Interviewer: The target is 5-methylcytosine-specific restriction enzyme A from Bacillota: MPNKDDFLKEIQKLLNGAKSKGASYIDINSGEVHRSLGGYPGKKHAMPSCCDAMYELMKDNDEIISAPQSGKGASLTIRYYI

The starting nanobody, numbered sequentially along its chain, is: QVQLVESGGGLVQAGDSLTLSCAASGRTFSIAAMGWFRQHPGKEREFVASIYVFIDRTYYADSVKGRFTISRDDVKNMVYLQMNSLKPEDTAVYYCAAMDEVGIVRDPDAYDYWGQGTQVTVSS

The predicted pose of the binder on its target:
């Protein structure tokens, strides 16, 4: 089961990849991140830890494109500016 | 349905402070974010500030950053805009807005509910 540090590393890898491609931003979805590291979907998923990692890496100008009402769930999508 | 009522607008001098208030009533349980927009004469509405309900994040237009502060009272369903160091270019009608579903807070099209606006006039 991925932990928060695993999610942080994956998200940072995605951010670095977008930067090396010259992108001005990247939209990252929590469900896609968790699926890529495994353990989701499933009964004992770590989606809250995935979302916590995504919020932790947000800078002041980054935008929340969508989110569930609780703020943590598979629909969380954040636009990170590069 | 949600209704939004702004108050606190008025005429002030450059350098003054002013606090705007926005009261939300109705089915406020579902509100995900609240914010302020303003409309200068002859211009389109522009984003001023916003605050999410579900996370402690606030957003500001570059033109007001460091001078304006948005805050929320969850118990009273109020949002406030503290405006310091007011300039003549801050003269506008200020609108309170709220969104049910989380979207881009700088985008006025993401907001479902709007107040009628309150005039702020800053004289030199």
């Amino acid at each position: 089961m991925p932990n928060k540090d695993d999610f942080l590393k994956e998200i940072q890898k995605l951010l670095n990849g977008a930067k090396s491609k010259g992108a001005s931003y990247i939209d990252i979805n929590s469900g896609e991140v968790h699926r890529s590291l495994g353990g989701y979907p499933g009964k004992k998923h770590a989606m809250p830890s995935c979302c916590d990692a995504m919020y932790e890496l947000m800078k002041d100008n980054d935008e929340i494109i969508s989110a569930p009402q609780s703020g943590k769930g598979a629909s969380l999508t954040i636009r990170y500016y590069i | 349905q949600v209704q939004l009522v702004e108050s606190g607008g008025g005429l002030v001098q450059a350098g003054d402070s002013l606090t705007l208030s926005c009261a939300a009533s109705g089915r406020t349980f579902s509100i995900a974010a609240m914010g302020w927009f303003r409309q200068h004469p002859g211009k389109e509405r522009e984003f001023v500030a916003s605050i999410y309900v579900f996370i402690d994040r606030t957003y500001y237009a570059d033109s007001v950053k460091g001078r304006f502060t948005i805050s929320r009272d969850d118990v009273k369903n109020m949002v406030y805009l503290q405006m310091n160091s007011l300039k003549p270019e801050d003269t506008a009608v200020y609108y309170c807005a709220a969104m049910d579903e989380v979207g881009i807070v700088r985008d006025p099209d993401a907001y479902d509910y709007w107040g009628q606006g309150t005039q702020v006039t800053v004289s030199s």

Designer: Every structure and outcome here is a computed prediction, with nothing measured in a lab.

Interviewer: The first trial is G103K+I104P, in the binder's CDR3 loop. What happens?

Designer: Gly103 grazes target Ile64 and Ile65, and Ile104 rests against Ile65. With the pair, predicted affinity increases, so both edits are kept. The new residues have the same partners, while binder Val102 leaves target Ser66. Proline may stiffen the loop in a useful shape, but neither edit is tested alone.

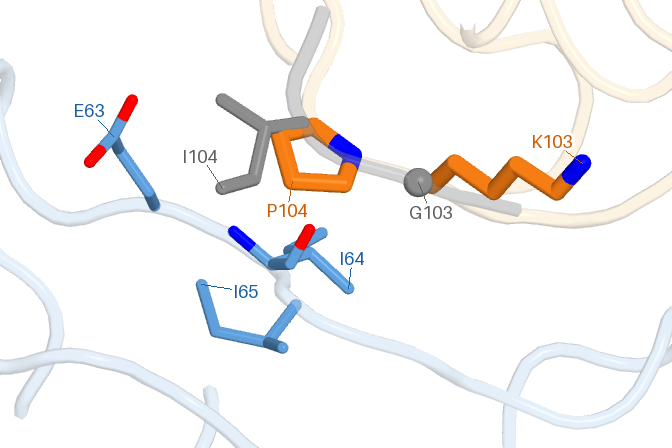
G103K+I104P beside target Glu63, Ile64 and Ile65, with old side chains gray, new ones orange and target residues blue. Only one of the repeated predictions is pictured each time, with dashes for its possible hydrogen bonds; the text counts only contacts that most of the models share.

Interviewer: What about R57F+D100Q+P104F?

Designer: In CDR2, Arg57 lies against target Met58 and hydrogen-bonds to the backbone of target Lys59 and Asp60. Asp100 skims target Gln69, and Pro104 sits on target Ile65. The variant ranks far lower. Gln100 changes little and Phe104 adds target Glu63, but Phe57 retains only Met58. Its ring cannot donate those hydrogen bonds, which is a plausible cost.

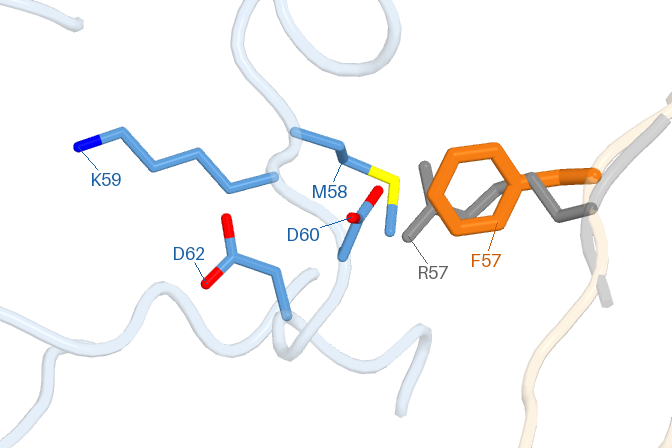
R57F with target Met58, Lys59, Asp60 and Asp62.

Interviewer: How does F29S+V53S+F54I fare?

Designer: Phe29 makes a backbone hydrogen bond to target Gln69, Val53 has no stable partner, and Phe54 touches target Tyr55, Ile64 and Gly71. The modelled interface improves, and all three carry forward. Ser29 only brushes Gln69, and Ser53 stays unengaged. Ile54 meets target Gln69 and Ser70, while binder Ile55 takes over Ile64 and Gly71. A smaller residue at 54 may let CDR2 settle more snugly, though the serines could contribute.

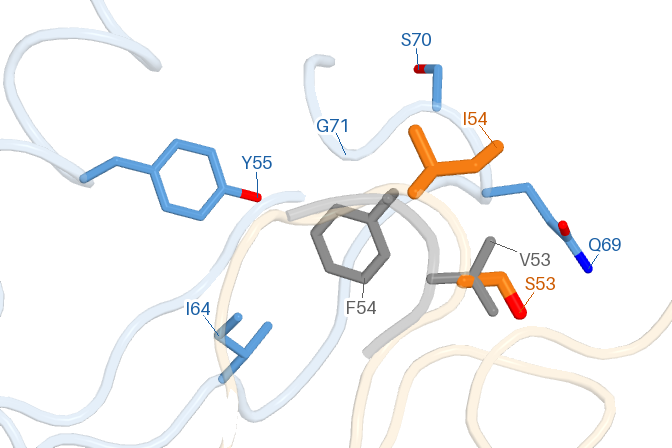
V53S+F54I with target Tyr55, Ile64, Gln69, Ser70 and Gly71.

Interviewer: And Y52R+R57Y, both in CDR2?

Designer: Tyr52 leans on target Ile64, and Arg57 holds target Met58 and the neighboring backbone. Predicted affinity decreases sharply. The binder has no reliable placement, so new contacts cannot be read. Putting a charge against a hydrophobic residue and removing arginine's hydrogen bonds could each be responsible.

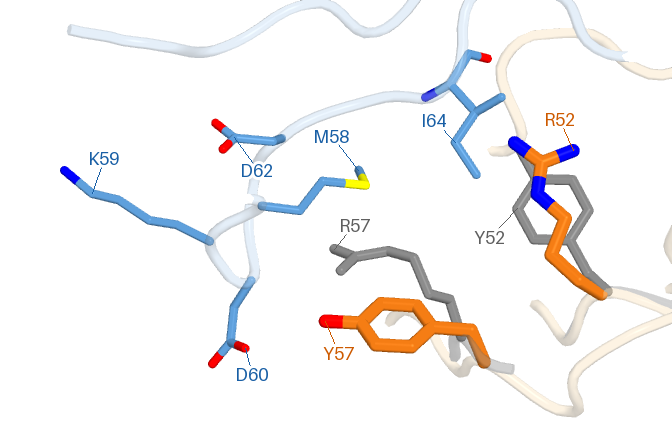
Y52R+R57Y laid onto the earlier design's pose, near target Met58, Lys59, Asp60, Asp62 and Ile64.

Interviewer: What does S30N+I31L do in CDR1?

Designer: Both original residues lightly touch target Gln69. The pair is predicted to be harmless but brings no gain, so it is not kept. Asn30 forms a backbone hydrogen bond to Gln69, and Leu31 remains marginal. A bond at the interface's edge may do little more than replace one with water.

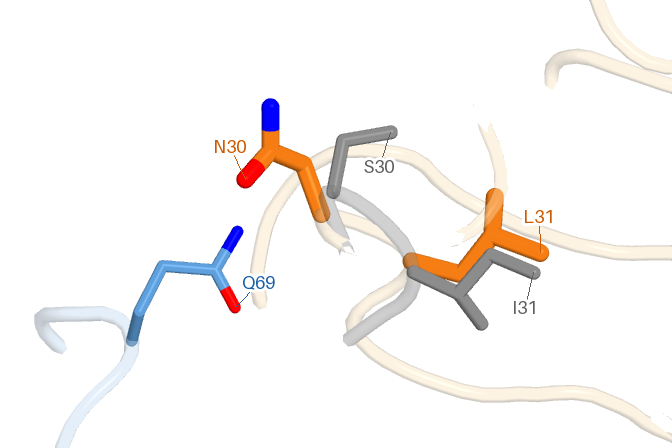
S30N+I31L beside target Gln69.

Interviewer: What comes of I31G+I55W?

Designer: Ile31 brushes target Gln69, while Ile55 nestles against target Tyr55, Ile64 and Gly71. The modelled interface deteriorates markedly. Gly31 loses steady contact, and Trp55 keeps the same partners. However, binder Ile54 leaves target Ser70, and binder Arg57 loses its bond to target Asp60. The bulky ring may displace its neighbors, or glycine may loosen CDR1.

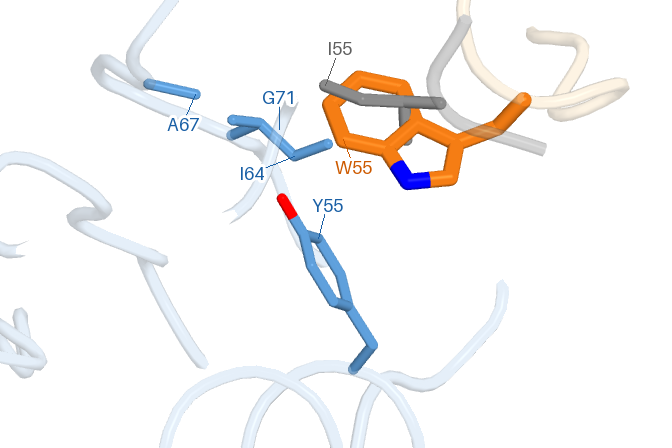
I55W with target Tyr55, Ile64, Ala67 and Gly71.

Interviewer: How about I54F+I55R?

Designer: Ile54 covers target Gln69 and Ser70, and Ile55 covers target Tyr55, Ile64 and Gly71. These edits are expected to reduce affinity greatly. Phe54 now touches Ile64, Ser70 and Gly71, leaving Arg55 with only Tyr55. A charged side chain probably suits this largely nonpolar patch poorly, and the ring may compete for space.

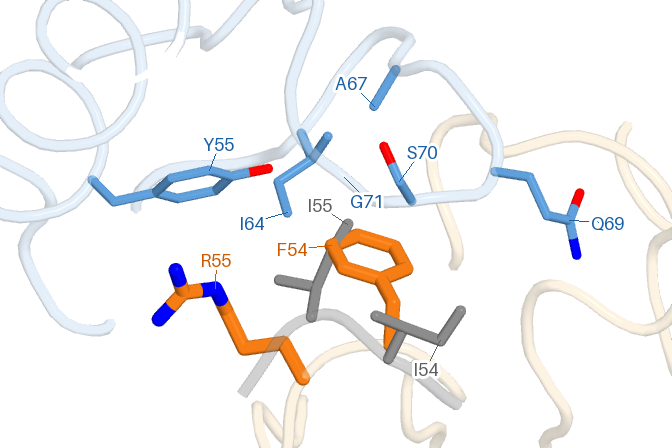
I54F+I55R with target Tyr55, Ile64, Gln69, Ser70 and Gly71.

Interviewer: What does Y52V do on its own?

Designer: It removes the ring resting on target Ile64. The design ranks far below the best design so far, and its position on the target becomes uncertain. Valine is hydrophobic but probably too short to fill the space. Together with the arginine variant, this suggests that tyrosine's size and shape matter.

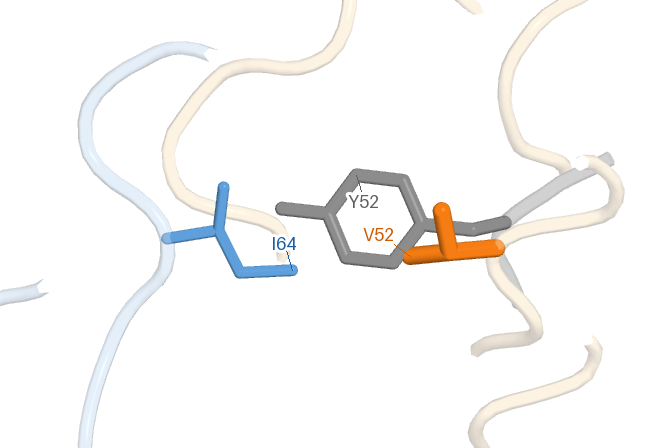
Y52V beside target Ile64.

Interviewer: And A32L?

Designer: Ala32, in CDR1, just reaches target Gln69. The edit is predicted to be very harmful. Leu32 makes fuller contact with Gln69, but binder Ile54 loses target Ser70 and binder Ile55 loses target Gly71. The added bulk seems to gain a local contact by disturbing CDR2's fit.

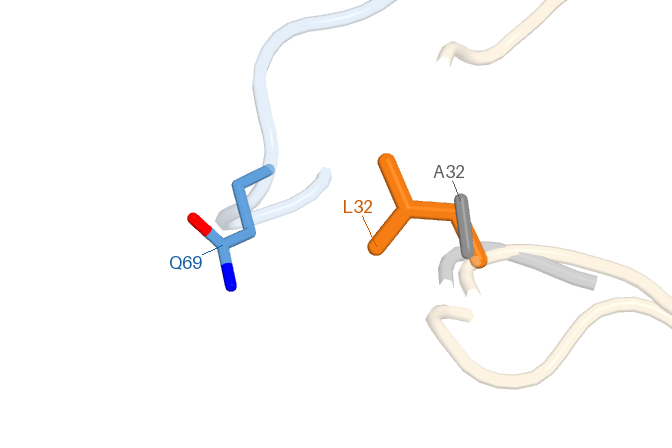
A32L beside target Gln69.

Interviewer: What happens with A110L?

Designer: Ala110, in CDR3, has no lasting contact with the target. The edit is expected to enhance affinity and joins the best design so far. Leu110 has no steady partner either, but binder Arg106 now lies against target Glu63. The benefit may be indirect, with leucine supporting a loop shape that positions the arginine.

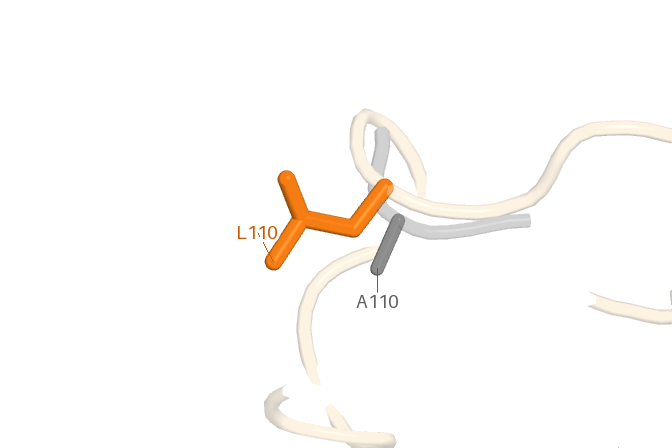
A110L, with no target residue close enough to be drawn.

Interviewer: Where does I55F+Y59R land?

Designer: Ile55 now sits on target Ile64 and Gly71, and Tyr59 hydrogen-bonds to the backbone of target Asp62. The pair ranks much lower. Phe55 adds target Tyr55, and Arg59 adds a bond to the backbone of target Asp60. Meanwhile, binder Ile31 loses a backbone bond to target Gln69, and binder Ile54 loses both its partners. As with tryptophan, a ring at 55 may unseat its neighbors, though Arg59 could share the blame.

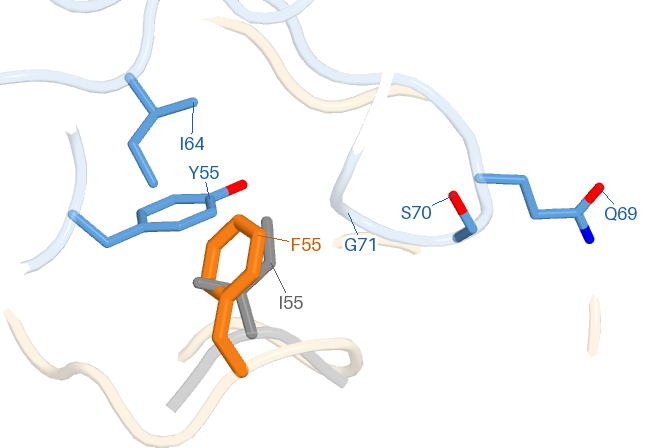
I55F with target Tyr55, Ile64, Gln69, Ser70 and Gly71.

Interviewer: What about I54F+R57K+K103G?

Designer: Ile54 meets target Gln69 and Ser70, and Lys103 skims target Ile64 and Ile65. Arg57 touches target Met58 and bonds to the backbone of target Lys59, Asp60 and Asp62. Predicted affinity decreases. Phe54 takes target Ile64 and Gly71 from binder Ile55, Lys57 keeps only the Lys59 and Asp60 bonds, and Gly103 stays peripheral. Rearranged CDR2 packing may contribute, but this trial cannot separate the edits.

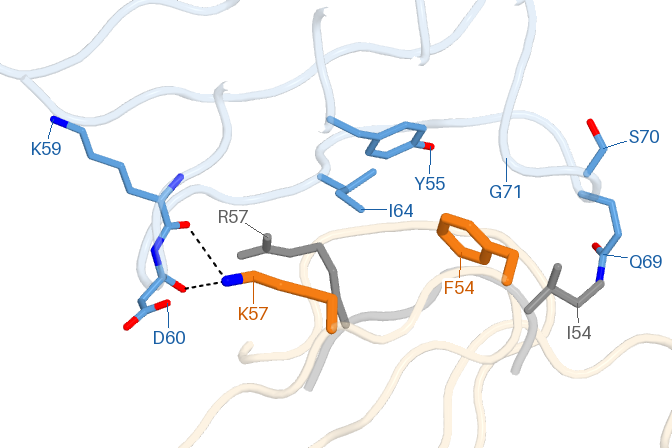
I54F+R57K with target Lys59, Asp60, Ile64, Gln69, Ser70 and Gly71.

Interviewer: How does S30L+R106H compare?

Designer: Ser30 grazes target Gln69. Arg106 lies along target Asn61 and Glu63, bonding to the former's backbone and forming a salt bridge with the latter. The modelled interface deteriorates. Leu30 remains at the edge, and His106 hardly reaches Glu63. Histidine is shorter and mostly neutral, so losing arginine's reach and charge is the likelier explanation.

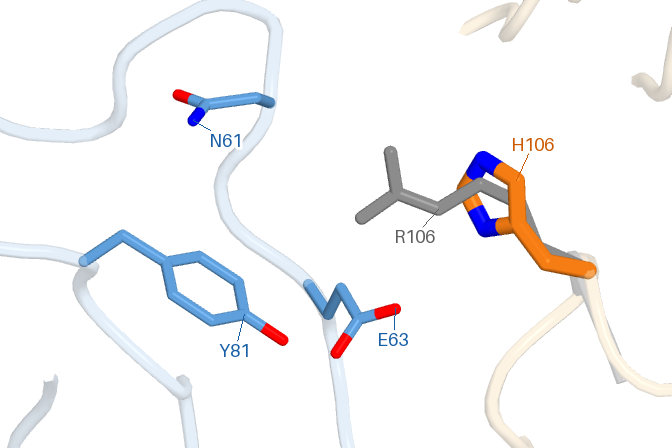
R106H with target Asn61, Glu63 and Tyr81.

Interviewer: And I54K+Y59K?

Designer: Ile54 rests on target Gln69 and Ser70, and Tyr59 bonds to the backbone of target Asp62. The combination is predicted to be harmful. Both lysines retain those contacts, and binder Lys59 adds a bond to the backbone of target Asp60, which also gains a salt bridge with binder Lys65. But binder Arg57 trades its bonds to target Lys59 and Asp60 for one to target Tyr55, and binder Arg106 loses its bond to target Asn61. Extra positive charge may disturb the existing network.

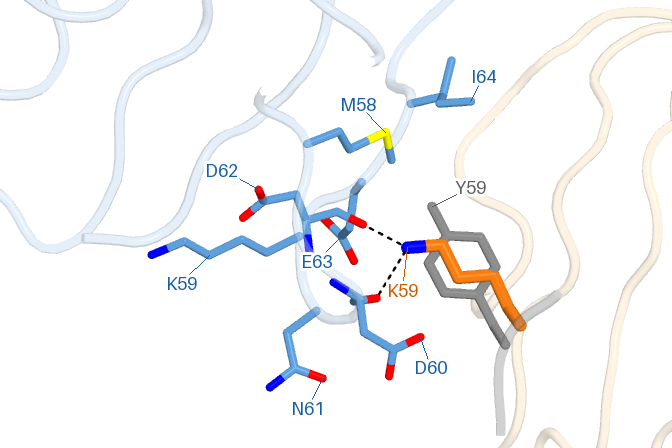
Y59K beside the target stretch from Met58 to Ile64.

Interviewer: What follows from V102Y+R106K?

Designer: Val102 fits against target Ile64 and Ala67, while Arg106 engages target Asn61 and Glu63. Predicted affinity decreases steeply. Tyr102 shifts to target Ala67, Pro68 and Gln69, and binder Ile31 and Ile54 lose their hold on Gln69. Lys106 only brushes arginine's former partners, so charge alone does not preserve the salt bridge here. Crowding at 102 and poorer bonding at 106 could both matter.

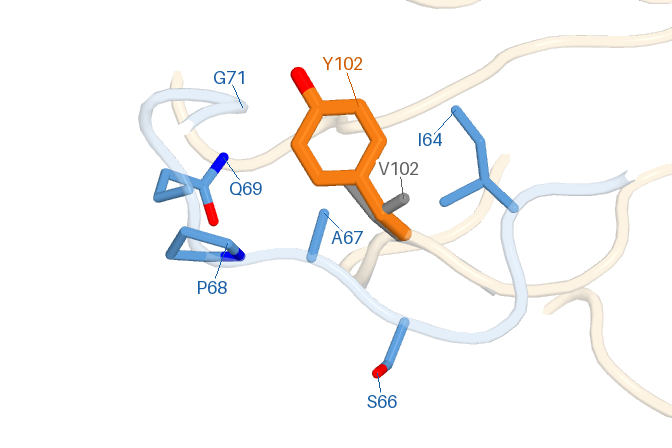
V102Y with target Ile64, Ala67, Pro68 and Gln69.

Interviewer: What does P104L do?

Designer: Pro104 sits against target Ile65. With leucine, the design ranks lower. Leu104 keeps Ile65 and adds target Glu63, while binder Ile54 loses target Gln69. Proline's restraint on the backbone may be worth more than extra contact, which also fits the isoleucine and phenylalanine variants.

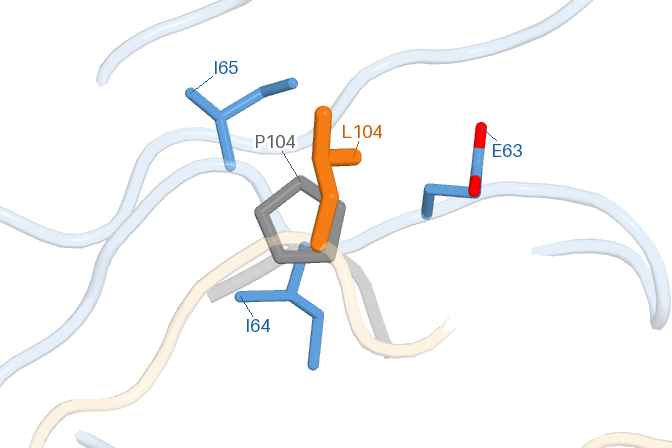
P104L with target Glu63, Ile64 and Ile65.

Interviewer: What about I54F+K103G, leaving Arg57 in place?

Designer: Ile54 contacts target Gln69 and Ser70, and Lys103 lightly touches target Ile64 and Ile65. Restoring these starting residues is expected to reduce affinity. Gly103 stays marginal, Phe54 again displaces binder Ile55 from target Ile64 and Gly71, and binder Ile31 loses its Gln69 bond. A decline therefore occurs even without R57K. The contacts point toward Phe54, though glycine's flexibility may also count.

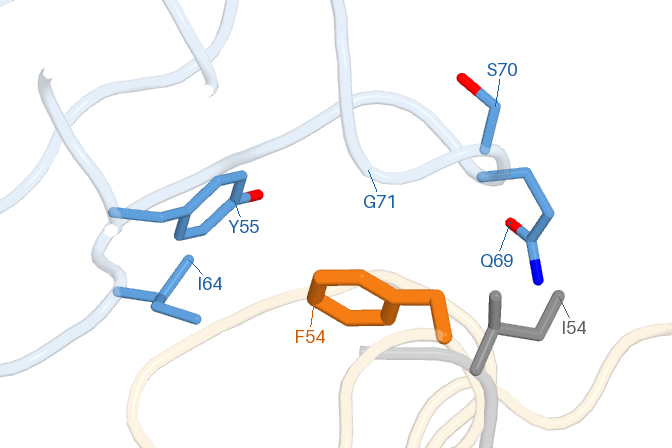
I54F with target Tyr55, Ile64, Gln69, Ser70 and Gly71.

Interviewer: How does V102L+P104E fare?

Designer: Val102 touches target Ile64 and Ala67, and Pro104 touches target Ile65. The modelled interface deteriorates severely, leaving no dependable arrangement whose contacts could explain why. Leucine might crowd the site, while glutamate removes proline's rigidity and could repel target Glu63.

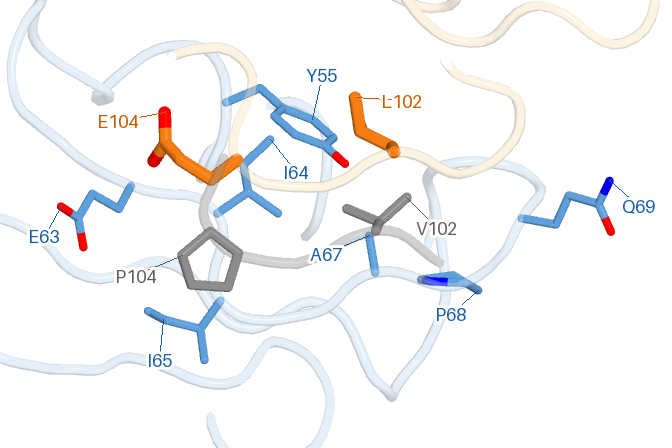
V102L+P104E with target Glu63, Ile64, Ile65 and Ala67.

Interviewer: Which design is best overall?

Designer: The one carrying F29S+V53S+F54I+G103K+I104P+A110L. It ranks far higher than the start, and its interface is predicted with confidence.

Its sequence is: QVQLVESGGGLVQAGDSLTLSCAASGRTSSIAAMGWFRQHPGKEREFVASIYSIIDRTYYADSVKGRFTISRDDVKNMVYLQMNSLKPEDTAVYYCAAMDEVKPVRDPDLYDYWGQGTQVTVSS

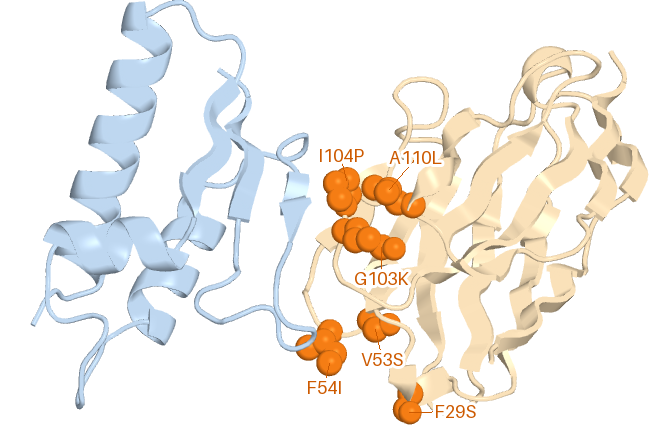
The whole final complex, with the target pale blue, the binder pale orange and side chains that differ from the start as orange spheres.

Interviewer: What does this target want from a binder?

Designer: The predictions favor closely fitted nonpolar side chains along the target stretch from Ile64 to Gly71. On the binder, that means aromatic Tyr52, branched Ile54, Ile55 and Val102, and rigid Pro104. Beside these, they favor hydrogen-bond donors facing the target's backbone from Lys59 to Asp62: binder Arg57, Tyr59 and Arg106, with Arg106 also pairing with target Glu63. Binder Ile31 adds a backbone bond to target Gln69, and Leu110 appears to help indirectly.

They disfavor shrinking binder Tyr52, enlarging Ala32 or replacing Pro104. Less certainly, because those edits come in combinations, they disfavor rings at 54, 55 or 102, new charges on the nonpolar patch, and replacing Arg57, Tyr59 or Arg106. An added contact often comes with losses nearby, so each edit is best judged by what happens across the whole modelled interface.